Tuning a nanobody against an SRPBCC family protein

The target is an SRPBCC family protein from Bacillaceae, or possibly one domain of it: MIEIKNSVIIHSNKDQVFNYLCDFENFPYWNYSVSKVEKLNKTNNNGYELYGIYRNSSGPRYEEGFIKNLKRGERIVFTINGGWFPYEVEYNLSGKENKIELTNLARLYPNLIKYVPLLLAKNQLKRAVGQNLNVLKETLEQA

The starting nanobody, numbered sequentially rather than by an antibody scheme, is: EVQLVESGGGLVQAGGSLRLSCVASGITVSKYTMAWYRQPPGNERDWVATITRSLILYADSVKGRFTVSRDNAKNTLYLQMNSLEPEDTATYYCWDVLRNIWGQGTLVTVSS

In silico complex, binder last:
Amino acid sequence: MIEIKNSVIIHSNKDQVFNYLCDFENFPYWNYSVSKVEKLNKTNNNGYELYGIYRNSSGPRYEEGFIKNLKRGERIVFTINGGWFPYEVEYNLSGKENKIELTNLARLYPNLIKYVPLLLAKNQLKRAVGQNLNVLKETLEQA
Amino acid sequence: EVQLVESGGGLVQAGGSLRLSCVASGITVSKYTMAWYRQPPGNERDWVATITRSLILYADSVKGRFTVSRDNAKNTLYLQMNSLEPEDTATYYCWDVLRNIWGQGTLVTVSS
């Protein structure tokens, strides 16, 4: 398991931050490795609603995922079980009005063949995610 | 009501340059996250560039050739496109990211 963590401080309303983030069709607008996210209007075996995730060039062109856990205003866990390896992305919001800490925690579960290449790319992936979070931060702070 | 109107598209030879404009009303361009997208014929929209208050990001395919800028006096977003290639042929759109408001688009055709 490889873990990648990024955090930003967003000077905006907590409900606005959470509501924008949990509308997953917004992902391509600040996460530029993703070209589209769509609801599939079907569920997996555990009853979770499925989402389709499309990418432009890096990684698999199409993956399916679902919201594993959601605590309104606080946490979203998005699980992707397709593509090259399973991974989870956990978003956490904490703090007071106008000073919201958003944390992105990615957990990657590569097999042995993919473990070393991913570990070598870890710092590049961390920087890319951090840049995307800064776009999100500045977009939401313009309110 | 927010409106975005793109202009400046046209036919240009490979290697040439164009400057696209996006005139905004109902918002102040310098304060808001804005983006350029393009839609090649028969394809989905592709991200080109995003400008925030303090950041400018470009798609890898356009880095070094395209430049985003703003003119606050004219409330206008620009896309300067240099060293154009036939693969740059598309309808170009400006976009208000937070409000999810798109312009009508302006067609750029790059001939070989």

All structures and outcomes here come from computer prediction, and none has been confirmed by experiment.

Problem: The starting design is the first baseline. Its Arg53, in CDR2, rests against the target's Glu138 and forms a salt bridge with Glu141. What does the swap Arg53Asn do?

Solution: Predicted affinity is about unchanged, and the baseline stays. Asn53 loses the salt bridge but makes a backbone hydrogen bond to Glu138, so a positive charge here seems dispensable.

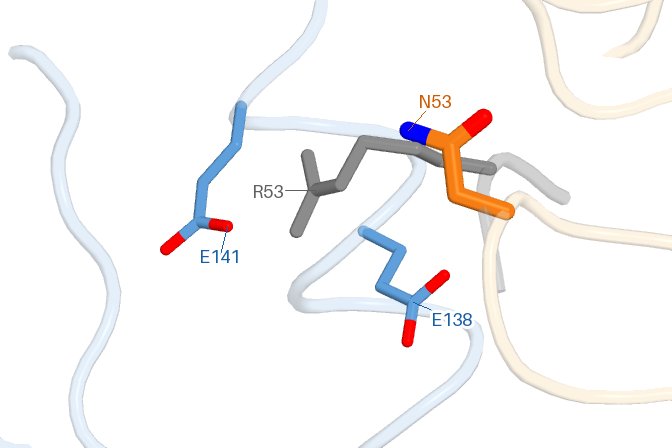
Arg53Asn beside the target's Glu138 and Glu141, with the old side chain in gray, the new one in orange and target residues in blue. Dashes in these pictures mark polar contacts in a single prediction; the text goes by what most predictions agree on, which may be fewer bonds.

Problem: The binder's Leu55, in CDR2, lies against the target's Asn134 and Val135, while Val97, in CDR3, grazes Tyr20, Tyr29 and Thr139. How do Leu55Tyr and Val97Leu fare together?

Solution: Predicted affinity decreases sharply, and the variant is dropped. It has no reliably modelled position on the target. Both swaps add bulk and could crowd the interface, but their effects cannot be separated.

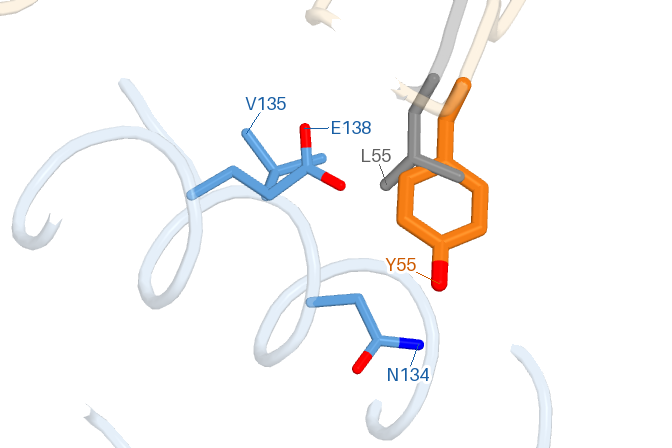
Leu55Tyr with the target's Asn134, Val135 and Glu138.

Problem: Thr52, in the binder's CDR2, touches the target's Val135 and Glu138 and hydrogen-bonds to the latter. What follows from Thr52Ser?

Solution: This variant is a poorer predicted binder and is set aside. Serine keeps both interactions with Glu138 but no longer reaches Val135. Threonine's extra methyl group probably supplies useful nonpolar contact.

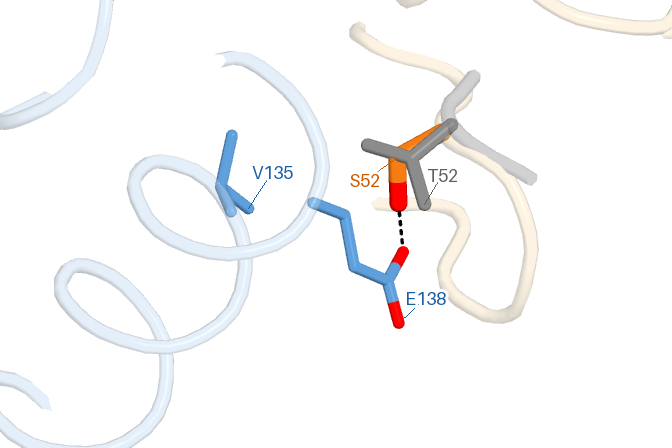
Thr52Ser with the target's Val135 and Glu138.

Problem: In CDR1, the binder's Thr33 sits against the target's Thr139 and hydrogen-bonds to both Thr139 and Gln142, with a backbone bond to Gln142 as well. What happens with Thr33Asn?

Solution: Predicted affinity decreases greatly, so Thr33 stays. The complex becomes too uncertain to read contacts from. Asparagine can also form hydrogen bonds, but its longer, flat amide may not fit where threonine holds a hydroxyl close to the backbone.

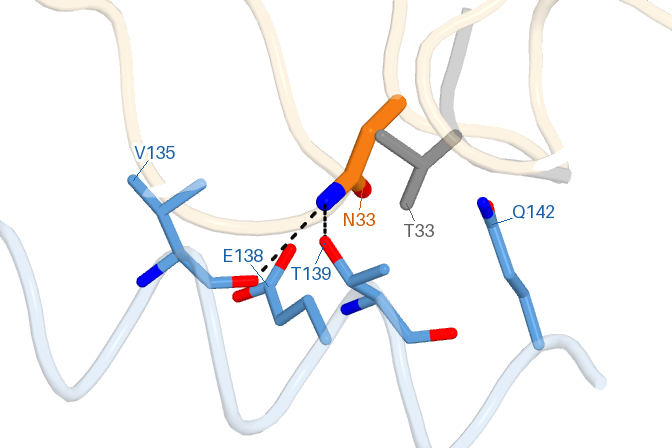
Thr33Asn among the target's Val135, Glu138, Thr139 and Gln142.

Problem: The binder's Ser54, in CDR2, hydrogen-bonds to the target's Glu138 through both its side chain and the backbone. How does Ser54Pro compare?

Solution: It is a much poorer predicted binder, with no dependable placement, and is discarded. Proline has neither a hydroxyl nor a backbone NH to offer a carboxylate, and its ring may also distort the loop.

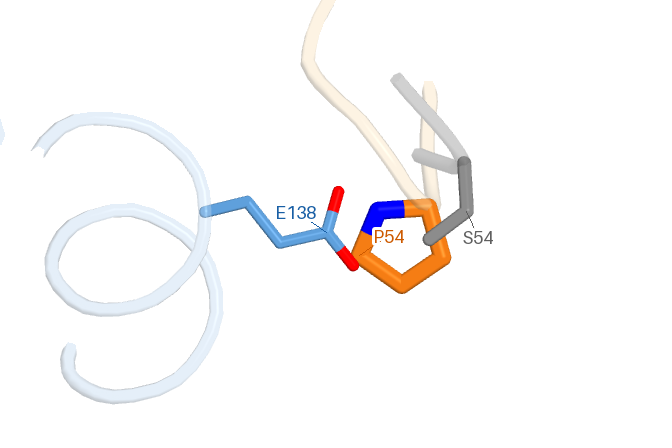
Ser54Pro and the target's Glu138, with the variant laid onto the earlier design's pose.

Problem: Leu55 of the binder meets the target's Asn134 and Val135, and Leu98, in CDR3, nestles against Tyr20, Thr139 and Gln142. What is the effect of Leu55Ser with Leu98Ser?

Solution: A large decrease in predicted affinity leaves the baseline in place. The prediction settles on no clear arrangement. Removing nonpolar surface from two loops is a plausible cause, though either swap might account for most of the loss.

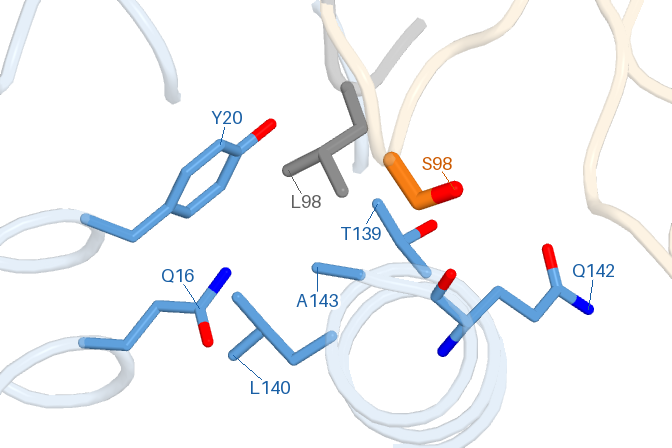
Leu98Ser near the target's Tyr20, Thr139 and Gln142.

Problem: The binder's Thr52 contacts the target's Val135 and Glu138, whereas Asp96, in CDR3, only brushes Gln142. What comes of combining Thr52Pro and Asp96Ser?

Solution: Predicted affinity decreases, and neither swap is kept. The nanobody docks differently, with Pro52 against the target's Asp23 and Ser96 making no consistent contact. Losing the hydroxyl that held Glu138 may favor this shift, but the second swap could contribute.

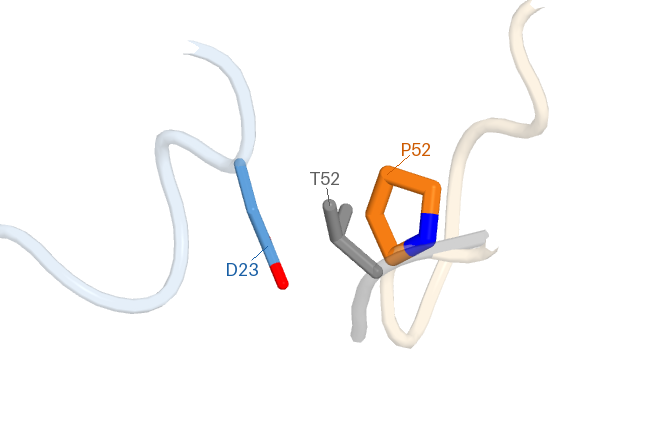
Thr52Pro and the target's Asp23, with the old binder laid onto the new pose.

Problem: Lys31, in the binder's CDR1, hardly reaches the target's Gln142, and Leu55 rests on Asn134 and Val135. Where do Lys31Asp and Leu55Asn leave the design?

Solution: The variant is a comparable predicted binder, and the baseline stands. Asp31 remains at the fringe, Asn55 only skims Asn134 and Glu138, and the binder's Leu98 loses contact with the target's Tyr20. These thinner contacts do not explain the even result. Position 55 can apparently accept a polar residue of about leucine's size, at least alongside Asp31.

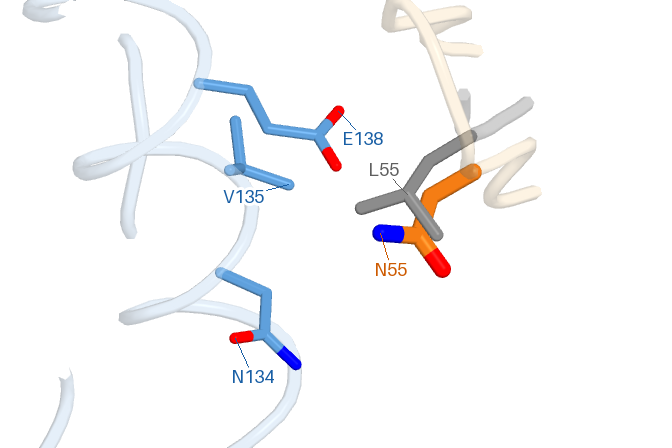
Leu55Asn with the target's Asn134, Val135 and Glu138.

Problem: The binder's Leu98 lies against the target's Tyr20, Thr139 and Gln142. What does Leu98Asn do by itself?

Solution: Predicted affinity decreases steeply, and the swap is rejected. No trustworthy complex emerges. Asparagine is close to leucine in size, so this spot probably needs a nonpolar side chain. That could also account for the result with two serines.

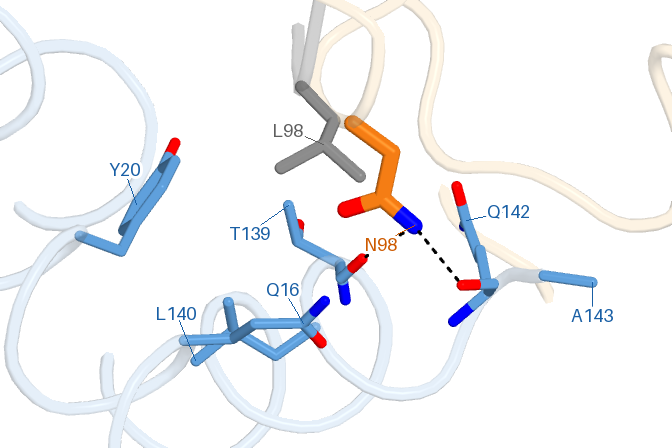
Leu98Asn near the target's Tyr20, Thr139 and Gln142.

Problem: Trp95, at the start of the binder's CDR3, presses against the target's Tyr29. How does the design respond to Trp95Val?

Solution: It becomes a far better predicted binder, and this variant is the new baseline. Val95 still touches Tyr29. The binder's Val97 and Asn100 now close in on that ring too, with Asn100 adding a hydrogen bond. The bulky tryptophan may have been keeping the rest of the loop away.

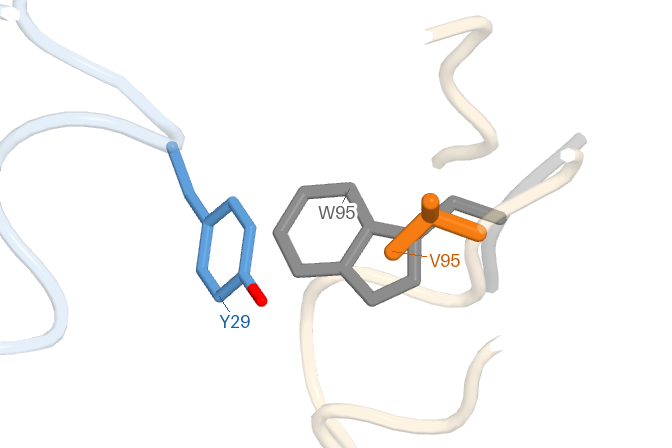
Trp95Val beside the target's Tyr29.

Problem: In the binder's CDR2, Thr50 hydrogen-bonds to the target's Tyr32, and Ser54 bonds twice to Glu138. What results from Thr50Ile plus Ser54His?

Solution: Predicted affinity decreases heavily, so the Val95 baseline remains. The variant's placement is unreliable. Isoleucine cannot make the side-chain bond to the tyrosine, and histidine may be too large for serine's place beside Glu138. Either could be responsible.

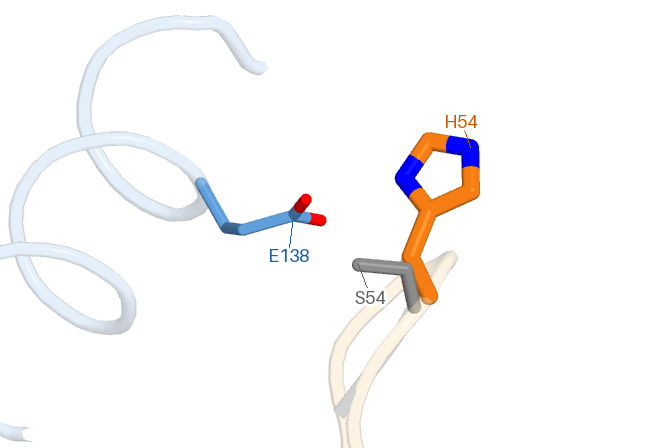
Ser54His beside the target's Glu138.

Problem: In the current baseline, the binder's Leu55 touches the target's Asn134, Val135 and Glu138. What difference does Leu55Ile make?

Solution: Predicted affinity increases, and Ile55 joins Val95 in the baseline. Isoleucine touches the same residues. Nearby, the binder's Arg53 gains a salt bridge to Glu138, while its Leu57 loses contact with Val135. Branching closer to the backbone may seat CDR2 a little differently on the target's helix, though the contacts give no decisive explanation.

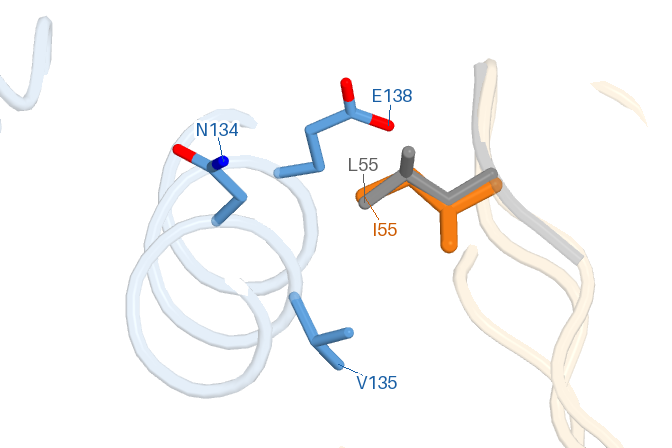
Leu55Ile with the target's Asn134, Val135 and Glu138.

Problem: The binder's Thr33 now lies against the target's Thr139 and hydrogen-bonds to it, with a backbone bond to Gln142. What is the outcome of Thr33Ile?

Solution: The variant is a far poorer predicted binder and goes no further. Its binding mode is left unresolved. Isoleucine branches like threonine but is larger and lacks the hydroxyl. Together with the asparagine result, this suggests that neither shape nor polarity alone is enough.

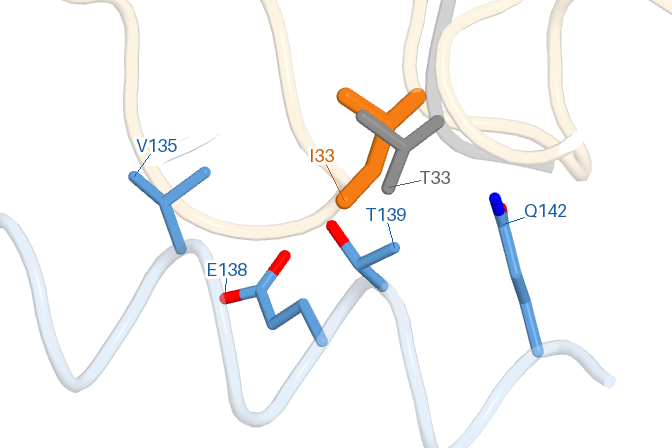
Thr33Ile among the target's Val135, Glu138, Thr139 and Gln142.

Problem: The binder's Val95 touches the target's Tyr29. With Ile55 in place, what does Val95Trp do?

Solution: Predicted affinity decreases, and the baseline keeps Val95. Tryptophan still meets Tyr29, but the binder's Val97 loses both its contact with that ring and a backbone hydrogen bond to the target's Tyr20. The bond from Asn100 to Tyr29 goes too. This supports the idea that tryptophan obstructs its neighbors.

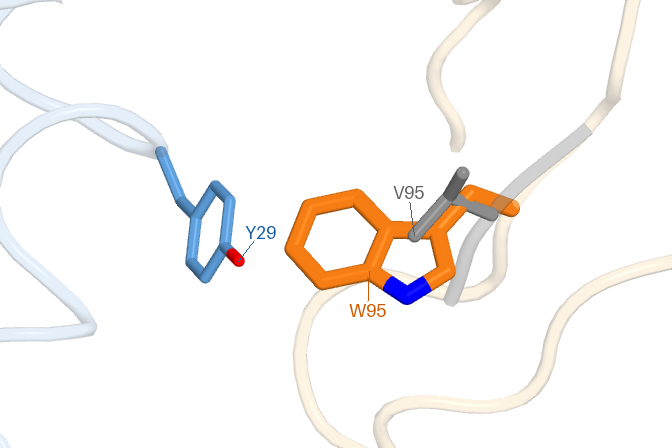
Val95Trp beside the target's Tyr29.

Problem: The binder's own Tyr32, in CDR1, leans on the target's Gln142, and Val95 contacts Tyr29. How does the pair Tyr32Asn and Val95Phe perform?

Solution: This is a better predicted binder, and it becomes the baseline. Asn32 scarcely touches Gln142, while Phe95 lies against Tyr29. The binder's Val97 gains contact with Thr139, and Asn100 hydrogen-bonds to the target's Asn26, although Asn100 and Trp102 lose their bonds to Tyr29. A single aromatic ring may fit where tryptophan's double ring crowds the loop, but neither swap can be credited alone.

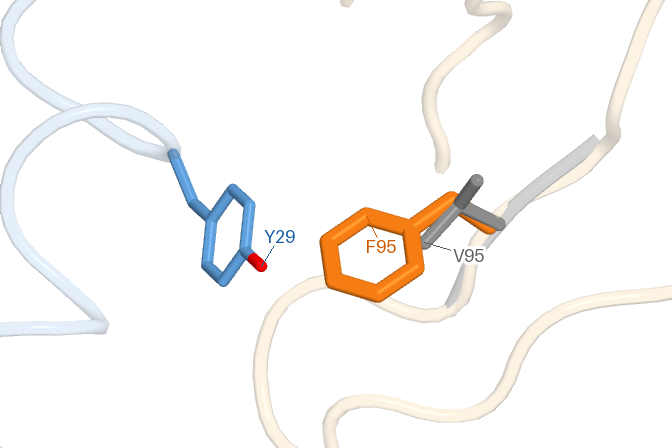
Val95Phe beside the target's Tyr29.

Problem: Thr50 of the binder touches and hydrogen-bonds to the target's Tyr32. Val97 sits against Tyr29 and Thr139, with a backbone bond to Tyr20. What happens under Thr50Ser and Val97Tyr?

Solution: There is a large decrease in predicted affinity, and both swaps are dropped. No convincing docked structure results. Serine keeps the hydroxyl but loses a methyl group, and tyrosine may overfill valine's space. Crowding at 97 would also fit the earlier Val97Leu variant, though both cases involve a second swap.

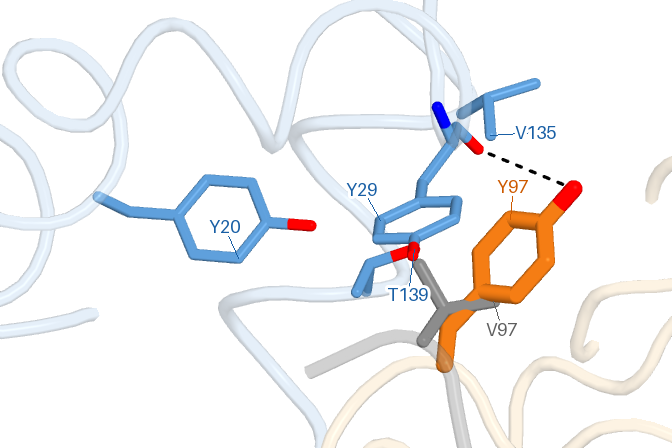
Val97Tyr among the target's Tyr20, Tyr29, Val135 and Thr139.

Problem: The binder's Thr33 still rests on the target's Thr139 and hydrogen-bonds to it. What does Thr33Trp bring?

Solution: It gives a much poorer predicted binder, with no credible position on the target, so the baseline holds. Tryptophan removes the hydroxyl and adds considerable bulk. Like asparagine and isoleucine, it probably cannot match threonine's close fit against the helix.

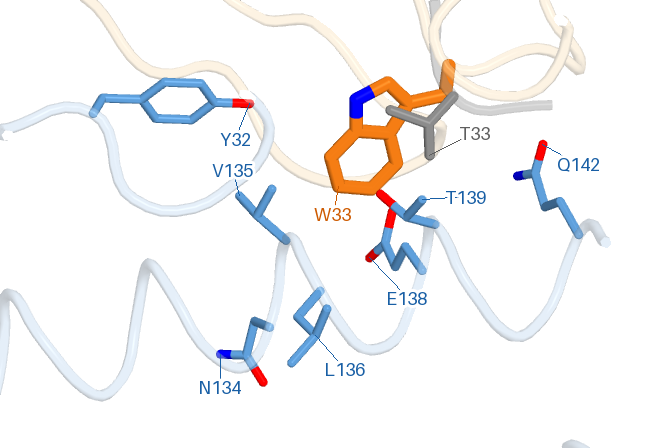
Thr33Trp with target residues including Val135, Glu138, Thr139 and Gln142.

The best design overall carries Tyr32Asn, Leu55Ile and Trp95Phe relative to the start. It is a far better predicted binder than the starting nanobody, and its interface is modelled with confidence.

Its sequence is: EVQLVESGGGLVQAGGSLRLSCVASGITVSKNTMAWYRQPPGNERDWVATITRSIILYADSVKGRFTVSRDNAKNTLYLQMNSLEPEDTATYYCFDVLRNIWGQGTLVTVSS

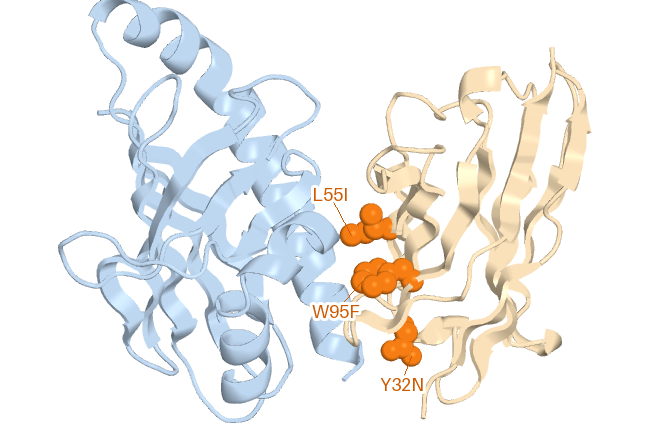
The final complex, with the target in pale blue, the binder in pale orange and the side chains that differ from the start as orange spheres.

Along the target's helix from Gln131 to Gln142, the predictions favor small hydroxyl-bearing side chains. The binder's Thr33 pairs with Thr139, and every replacement tried there greatly lowers predicted affinity. Thr52 and Ser54 hold Glu138, with the methyl group of Thr52 also reaching Val135. Isoleucine is preferred to leucine at binder position 55, while the charge at 53 appears optional. Beside the helix, the target's Tyr32 meets the binder's Trp47, Thr50 and Leu57. Threonine is the safest choice at 50, though it was only changed in paired swaps.

Around the target's Tyr20 and Tyr29, the predictions favor nonpolar side chains that leave room for one another. Binder position 95 does well with valine, or with phenylalanine alongside Asn32, and Leu98 covers Tyr20 and Thr139. Val97, Asn100 and the framework residues Tyr37 and Trp102 complete the contact with Tyr29. The changes to avoid are tryptophan at 95, a polar residue at 98, bulkier residues at 33, proline in place of the CDR2 hydroxyls at 52 and 54 and, less certainly, anything larger than valine at 97.